# A two-helix minibinder on a Deinococcus lipoprotein

The starting design was a 63-residue minibinder whose two helices lay against strands and loops of a Deinococcus lipoprotein, shown here as what may be one domain of it. No experiments were used: every structure and binding effect below is a computational prediction.

Target sequence: MKKSLFLASIVLLLTGCAENNAPTAKPEISLSAGRVTVVSGASEVTTEINLTRRNGHAEEVTLSVSGMPQGMCAVFEKSVLSASETVAKLRLKAINVPSQLYKLTVTADSPSAKTSTTLEVIVNIAD

Starting binder: QSEEELERELEMLLRQFERQARQILKAIENTDDPRERRRLERAFEETREWFVRQFLRILRAAQ

Folding the sequences together gives this model.
């Protein structure tokens, strides 16, 4: 009534199957924003915001920006990134904004993951 | 992209414009210097024009 050969065969099959059990990791996102220079009272500029998707993250991501002082305006060309997109373009305009470095917060939000980063905006005055 | 996403983008743009406009108009009300007031009034007009251009750009991209 002992089935030791059967148990040994099951163990060998389990140990002989070289499967890489996918690590169970939660979807993650991160943002990368650099530094951009804007001249107050001049033409708008465009800067790129990069999204990194990890662990199979494939949801739509909604982007937002905050922390603009009076006269600094920032608009994404497209504020929703589809599953295949990882780059967003942000349009910036400074209208009567004092010359200094400003730190804006860029936020990426999705059902399973949310992140923020700092965009540094240097405002210069036109000569 | 869907009508719902378009509506959200336009709403976010309008809210940002309202916030910026409110700040400039408040500064205009608080300024006693006529030259500074005129400078702020020009800044308001430039802000409005820029936001109108963004509004139109978003609408054209949705076509």
């Amino acid at each position: 009534m002992k089935k030791s050969l059967f148990l040994a065969s099951i163990v060998l099959l389990l140990t002989g199957c070289a499967e890489n059990n996918a690590p169970t990791a939660k979807p993650e996102i991160s943002l990368s924003a650099g530094r951009v220079t804007v001249v107050s009272g001049a033409s708008e500029v465009t800067t790129e915001i990069n999204l990194t998707r990890r662990n199979g993250h494939a949801e739509e991501v909604t982007l937002s920006v905050s922390g603009m002082p009076q006269g600094m305006c920032a608009v994404f060309e497209k504020s929703v990134l589809s599953a295949s997109e990882t780059v967003a373009k942000l349009r910036l305009k400074a209208i009567n904004v004092p010359s200094q470095l400003y730190k804006l917060t860029v936020t990426a939000d999705s059902p399973s993951a949310k992140t923020s980063t700092t965009l540094e905006v240097i405002v210069n005055i036109a000569d | 992209q869907s009508e719902e996403e378009l509506e959200r983008e336009l709403e976010m743009l309008l809210r940002q414009f309202e916030r910026q406009a409110r700040q400039i108009l408040k500064a205009i009300e608080n300024t006693d210097d006529p030259r500074e007031r005129r400078r702020l009034e020009r800044a308001f007009e430039e802000t409005r024009e820029w936001f109108v251009r963004q509004f139109l750009r978003i609408l054209r991209a949705a076509q």

Helix 1 ran from the target's E60 and S79, across its V75, to the loop around its Q70. Helix 2 covered the target's C73, R91 and K93 and reached its I95 and N96. A script chose the mutations, and each mutant was made from and compared with the incumbent, the best design up to that point.

## The central strand and its flanks

The first mutant was E5→H/Q16→I. Binder E5 had sat near the like-charged target E60, while binder Q16 had rested on target M68 and hydrogen-bonded to the backbone of target A74. Put simply, the pair was predicted to make the binder stick far less tightly. No reliable pose emerged. Isoleucine cannot make glutamine's side-chain hydrogen bond, a plausible cause, though the two mutations were not separated.

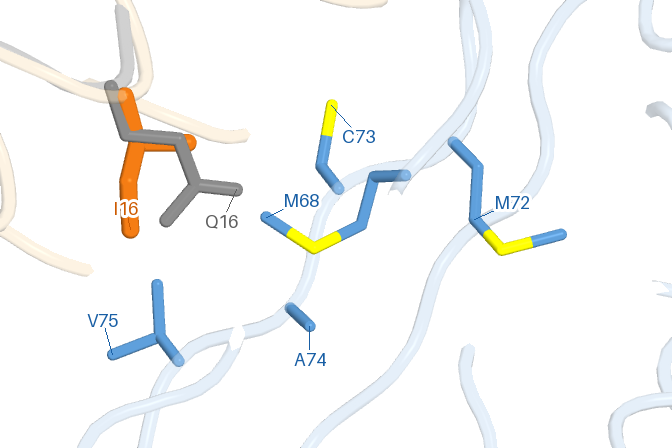
Q16→I overlaid on the earlier pose near target M68, A74 and V75, with the old side chain gray, the new one orange and target residues blue. Dashes in these pictures mark polar contacts in a single prediction; the description keeps to bonds found in a majority of the models.

W50→Y replaced a binder tryptophan that had hydrogen-bonded to target E44 and lain across target C73, V75, R91 and K93. Set against the target, this mutant showed a large predicted loss in affinity. Its placement became uncertain, perhaps because tyrosine's single ring covers less of this broad patch.

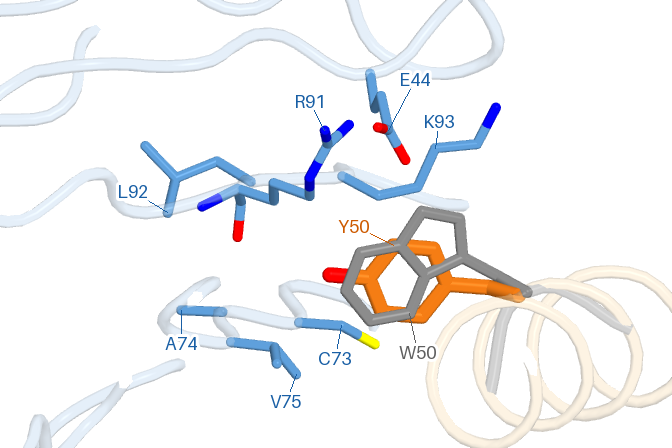
W50→Y overlaid on the earlier pose among target E44, C73, V75, R91 and K93.

R39→H changed a helix 2 arginine that had leaned on target N96. As long as this mutation was included, the binder was expected to fall far short of the incumbent. It had no dependable pose, a severe result that one peripheral contact does not explain.

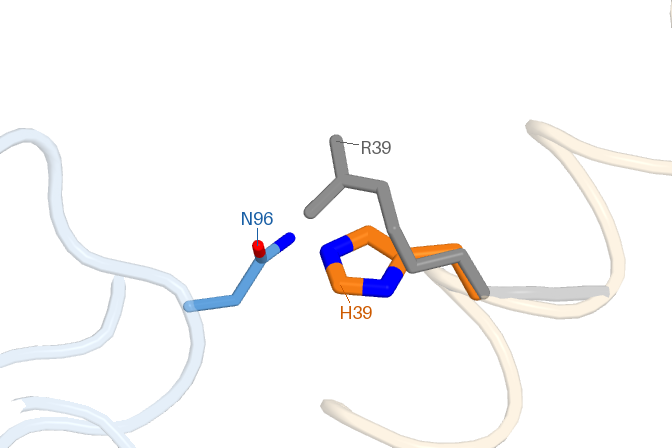
R39→H overlaid on the earlier pose beside target N96.

Next came Q1→E/R39→Y/R57→F. In the binder, Q1 had made no steady contact, R39 had touched target N96, and R57 had lain against target R91 despite their shared charge. Had the binder taken on all three, the predicted result would have been a large loss of binding. The complex could not be placed with confidence, so any benefit from removing the charge conflict was impossible to see.

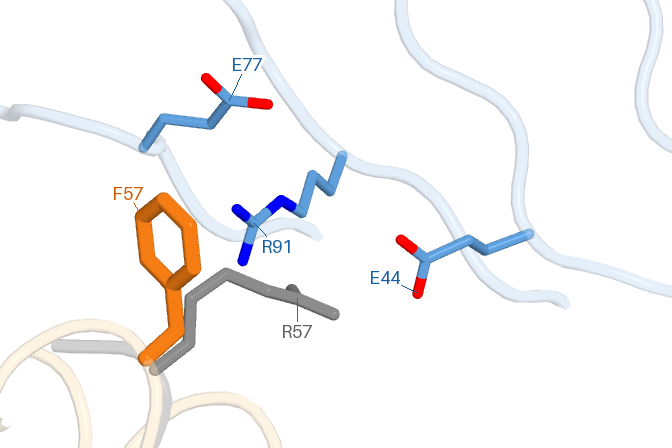
R57→F with target E44, E77 and R91.

## The loops bearing target Q70 and I95

Q23→S shortened a binder side chain that had rested on target Q70. According to the prediction, it left the binder about as good at holding the target as before, and the incumbent stayed. Binder S23 hydrogen-bonded to target Q70 through the backbone. Binder R8 gained a salt bridge to target E60, and binder E9 reached target K78 and V80, while binder Q16 lost target M68 and binder Q20 lost target G71. The gains and losses may have cancelled.

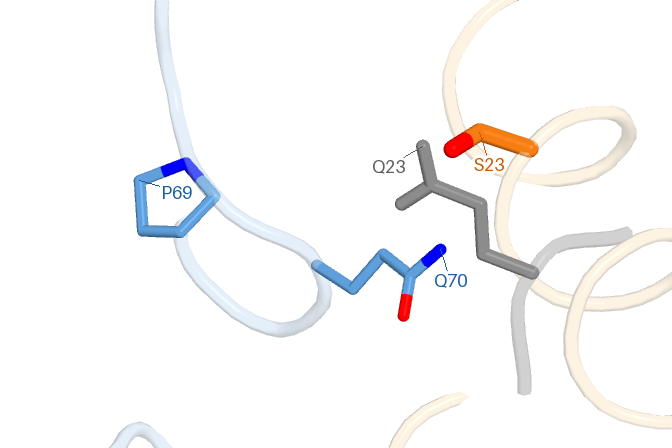
Q23→S beside target P69 and Q70.

E46→R reversed the charge of a binder residue that had lain against target I95. For this binder, the mutation was predicted to hinder binding severely. No convincing pose remained. Repulsion from the nearby target K93 is one possible reason.

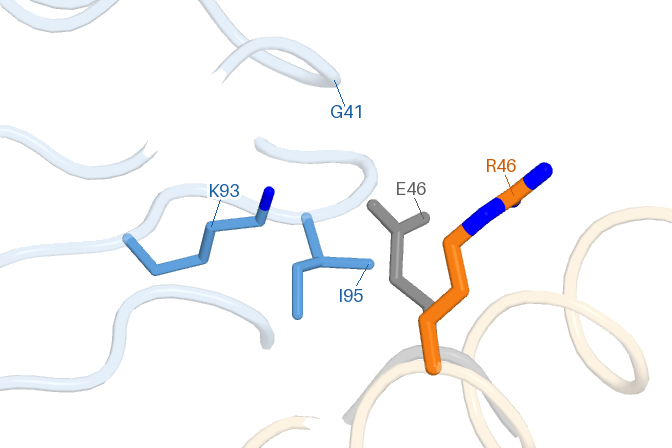
E46→R overlaid on the earlier pose near target G41, K93 and I95.

In E5→Q/A43→T/T47→V, binder E5 had been near target E60, binder A43 had grazed target I95 and N96, and binder T47 had grazed target C73 and I95. In short, the trio made the modelled binder stick far more tightly, and it became the incumbent. Binder T43 hydrogen-bonded to target N96, binder V47 settled against target C73 and I95, and binder Q5 brushed target K78 and V80. Valine resembles threonine with a methyl in place of the hydroxyl, which probably suited those nonpolar neighbours. Glutamine also removed a like-charge pairing, so no single mutation could claim the gain.

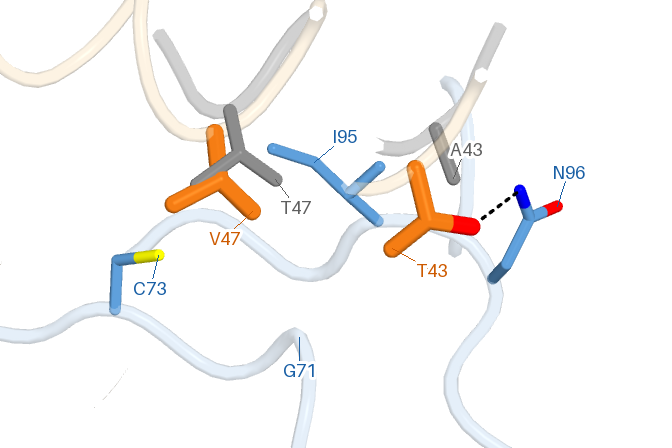
T47→V and A43→T with target G71, C73, I95 and N96.

## Along the two helices

Q16→K altered the binder glutamine that had touched target M68 and bonded to the backbone of target A74. Assessed against the target, the mutant showed a large computed drop in affinity. As with the earlier isoleucine mutant, no trustworthy pose was found. The site probably favors a neutral amide, which can both donate and accept hydrogen bonds without bringing a charge against the strand.

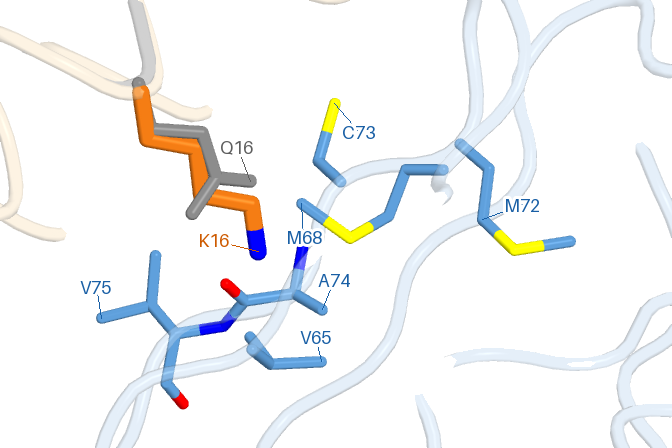
Q16→K overlaid on the earlier pose near target M68, A74 and V75.

R8→S/M12→F/R39→H followed. Binder R8 had skimmed target E60, T62 and V80, binder M12 had rested on target S64 and S79, and binder R39 now only brushed target N96. With these mutations included, the binder was expected to underperform the incumbent. Binder S8 made no steady contact, F12 kept only target S64, and H39 leaned on target N96. Lost reach along helix 1 may have contributed, although R39→H had already fared badly alone.

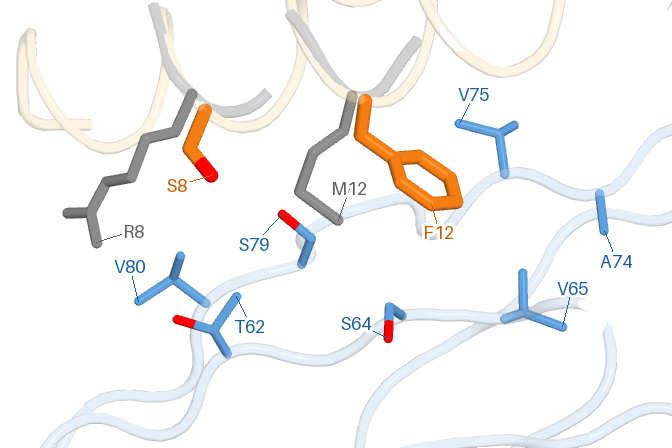
M12→F and R8→S near target T62, S64, S79 and V80.

T43→S/E46→D/W50→Y shrank three binder residues: T43, bonded to target N96; E46, against target I95; and W50, on the central patch. Had the binder adopted them, the computed result would have been much weaker binding. Binder S43 and D46 kept their partners. Y50 still bonded to target E44 and touched target C73 and K93, but missed target V75 and R91. Binder Q54 moved onto target V75 and binder E9 bonded to the backbone of target V80, evidently without compensating. The smaller footprint fitted the earlier result for tyrosine alone.

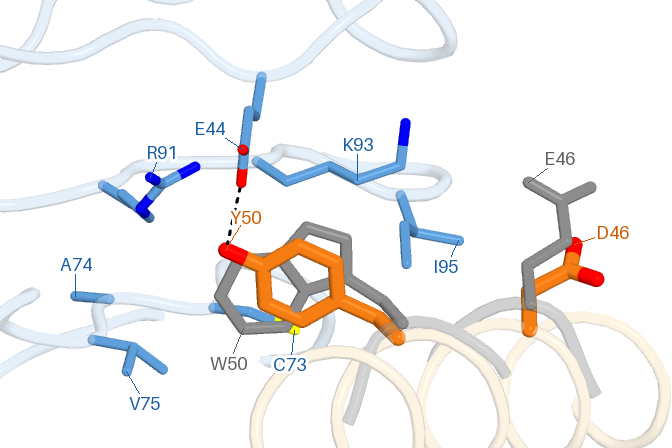
W50→Y and E46→D with target E44, C73, V75, R91, K93 and I95.

In R39→H/F51→Y/R57→Y, binder R39 had grazed target N96 and binder F51 had rested on target C73. Binder R57 had lain against target R91 and bonded to the backbone of target E77. According to the prediction, the combination made the binder worse at holding the target. Binder H39 and Y51 kept the old contacts, and binder Q54 gained a hydrogen bond to target R91. Binder Y57 still touched that arginine but lost the backbone bond, one possible cost among several.

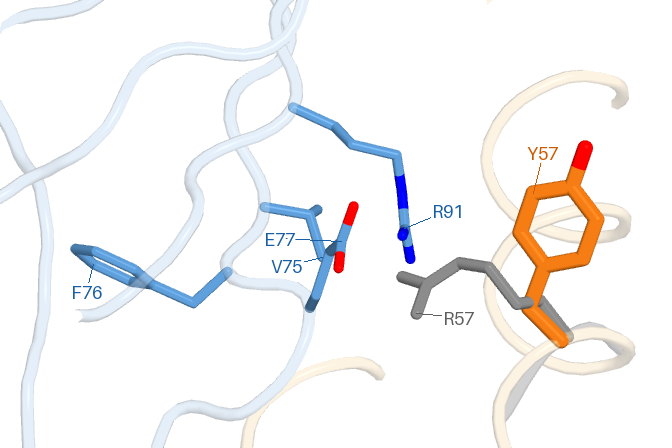
R57→Y near target V75, F76, E77 and R91.

## The target's Q70 loop and the adjoining sheet

Q23→L changed a binder glutamine that by now only skimmed target P69 and Q70. For this binder, the mutation was predicted to help binding, and it was carried forward. Binder L23 nestled against target Q70, and binder R19 gained a hydrogen bond to the backbone of target M68. Leucine favors helices and can cover the carbon portion of a glutamine side chain, which may explain why it helped where serine had been neutral.

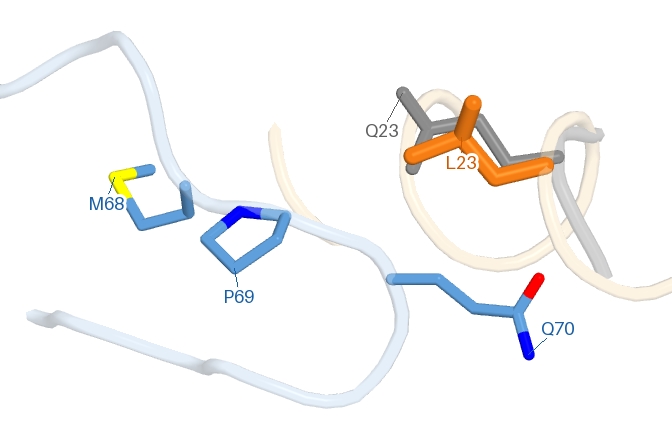
Q23→L beside target M68, P69 and Q70.

T43→Q/W50→M replaced binder T43, which had touched target I95 and bonded to target N96, and the broadly engaged binder W50. Put simply, the pair was expected to loosen the binder's grip greatly. Binder Q43 traded target N96 for bonds to target Q70 and the target I95 backbone, while M50 retained only target C73 and K93. Binder Q54 reached target V75, and binder R57 paired with target E44. These additions probably could not replace tryptophan's wide ring, though position 43 may have shared the blame.

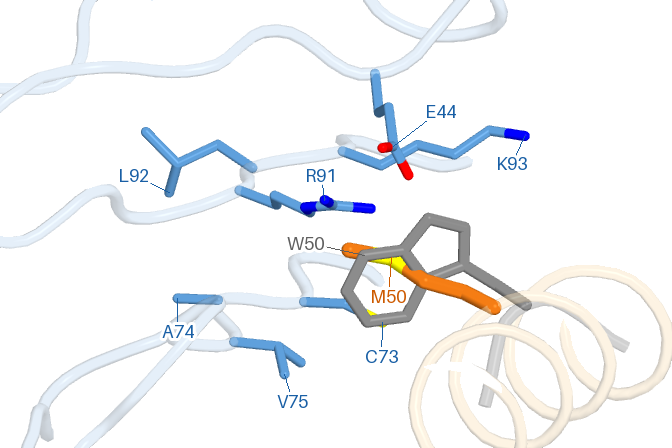
W50→M among target E44, C73, V75, R91 and K93.

E9→Y/Q20→Y put aromatic rings at two polar binder sites. E9 had touched target K78 and bonded to target S79, while Q20 had bonded to the backbone of target P69, G71 and M72. Against the target, this mutant showed a steep predicted fall in affinity. Binder Y9 bonded to the backbone of target F76, but Y20 merely lay on target Q70 and G71. Helix 2 gained contacts, while binder R8 lost target E60 and binder M12 lost target T62 and S79. Losing the amide that gripped the loop backbone was a likely contributor.

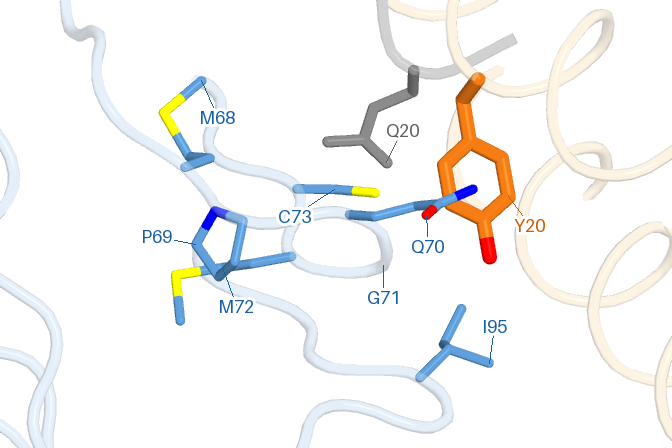
Q20→Y at target P69, Q70, G71 and M72.

E9→Q/R53→E changed the binder glutamate at target K78 and S79, along with a binder arginine that had no steady contact. With both included, the binder was expected to outbind the incumbent, and this mutant took its place. Binder Q9 bonded to the backbone of target E77, while E53 remained unengaged. New hydrogen bonds joined binder Q5 to target E60 and binder R8 to target T62. Binder Q54 met target V75, and binder R57 came off target R91. Helix 1 may have seated better, or E53 may have helped through overall charge; the two effects were not separated.

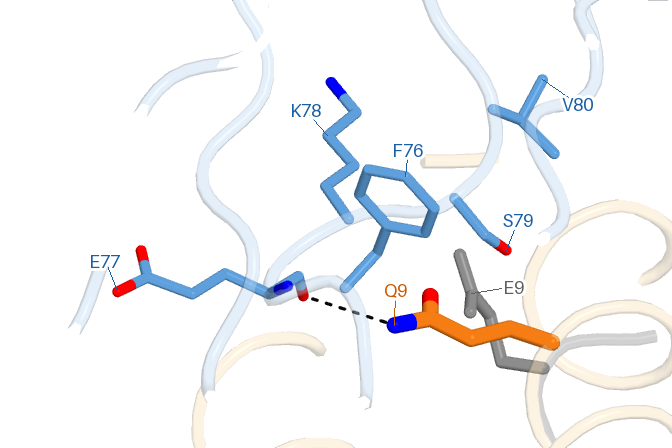
E9→Q beside target E77, K78, S79 and V80.

## Around target C73 and V75

W50→R replaced the binder ring spanning target C73, V75, R91 and K93 and bonded to target E44. Had the binder taken it on, the modelled result would have been a large loss of binding. No credible pose was found. Like tyrosine and methionine, arginine lacks tryptophan's broad surface, and its charge may also have been repelled by target R91 and K93.

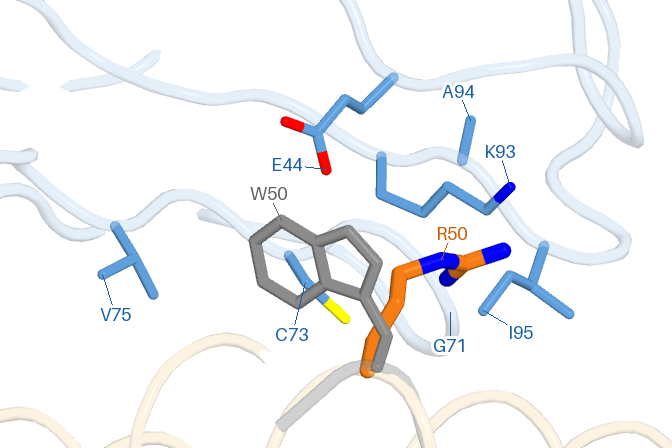
W50→R overlaid on the earlier pose near target E44, C73, V75 and K93.

In I24→V/Q54→R, binder I24 had rested on target Q70, while binder Q54 had touched target V75 and bonded to target R91. By the prediction, the pair made the binder far worse at holding the target. Binder V24 kept its contact. R54 formed a salt bridge with target E44, but binder R57 lost its own, and R54 sat near the positive target R91. The likely net effect was to exchange a hydrogen bond for repulsion, although the valine was not tested alone.

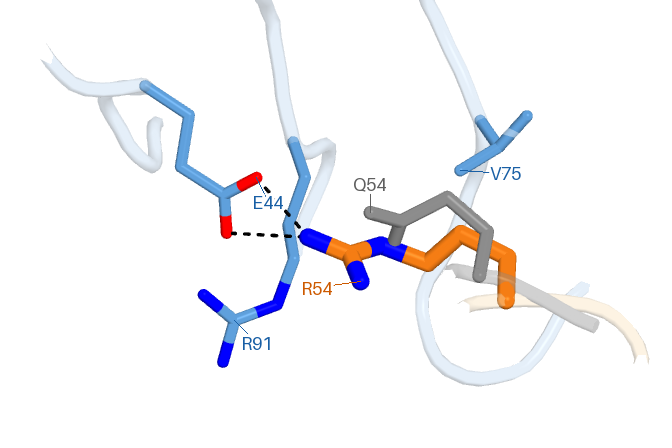
Q54→R with target E44, V75 and R91.

L13→V trimmed the binder leucine lying on target V75. For this binder, the mutation was roughly neutral in predicted binding, and it was not kept. Binder V13 still touched target V75, and binder F51 now did too, perhaps making up for the smaller side chain.

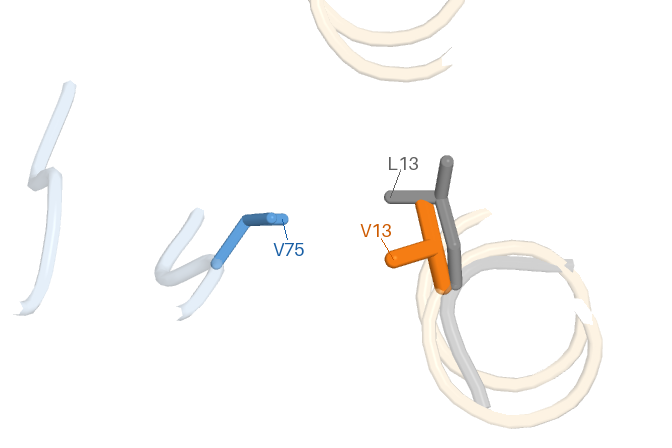
L13→V beside target V75.

I24→D/R39→I/F51→W changed binder residues that had rested on target Q70, brushed target N96 and lain on target C73, respectively. In short, the trio was predicted to make the binder stick less tightly. Binder D24 only grazed target Q70, I39 still skimmed target N96, and W51 shifted to target V75. Helix 1 also lost contacts with target T62, S64 and M68. The bulkier ring or the new charge may have disturbed the fit.

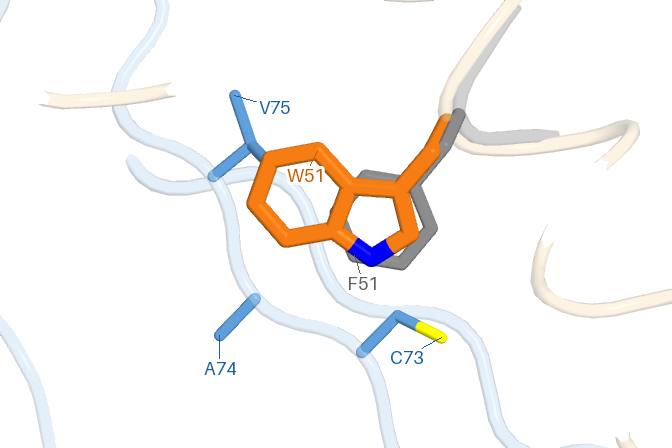
F51→W near target C73, A74 and V75.

## The interface as a whole

The best design carried E5→Q/E9→Q/Q23→L/A43→T/T47→V/R53→E. It had a confidently modelled interface and far better predicted binding than the start.

Final binder: QSEEQLERQLEMLLRQFERQARLILKAIENTDDPRERRRLERTFEEVREWFVEQFLRILRAAQ

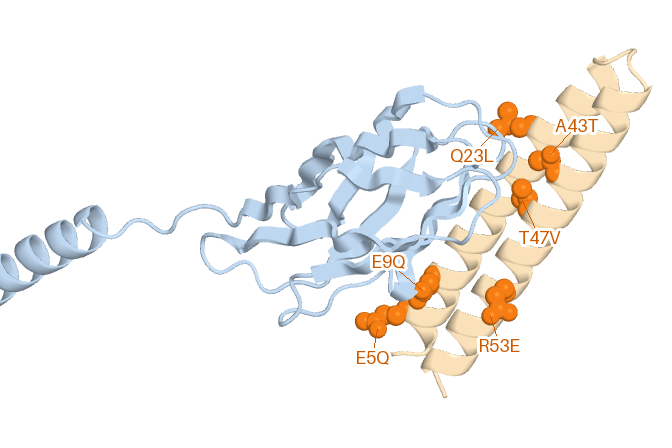
The final complex, with the target pale blue, the binder pale orange and side chains that differ from the start as orange spheres.

The predictions favored tryptophan at binder position 50, covering target C73, V75, R91 and K93 and bonding to target E44. Nonpolar binder residues surrounded it: valine at 47, phenylalanine at 51, and leucine or valine at 13. Glutamines at binder positions 16 and 20 read the target's backbone from P69 to A74, with leucine at 23 and isoleucine at 24 covering target Q70.

Toward the edges, the favored binder had neutral glutamines at 5 and 9, arginine at 8 for target E60, and threonine at 43 for target N96. Support for these, and for valine at 47, came only from combined mutations. It also kept glutamate at 46 and glutamine at 54.

The predictions argued against replacing binder W50, giving up the amides at binder positions 16 and 20, and adding positive charge near target R91 and K93. They also favored retaining binder R39, since every mutant that changed it fared worse, for reasons its light contact did not reveal.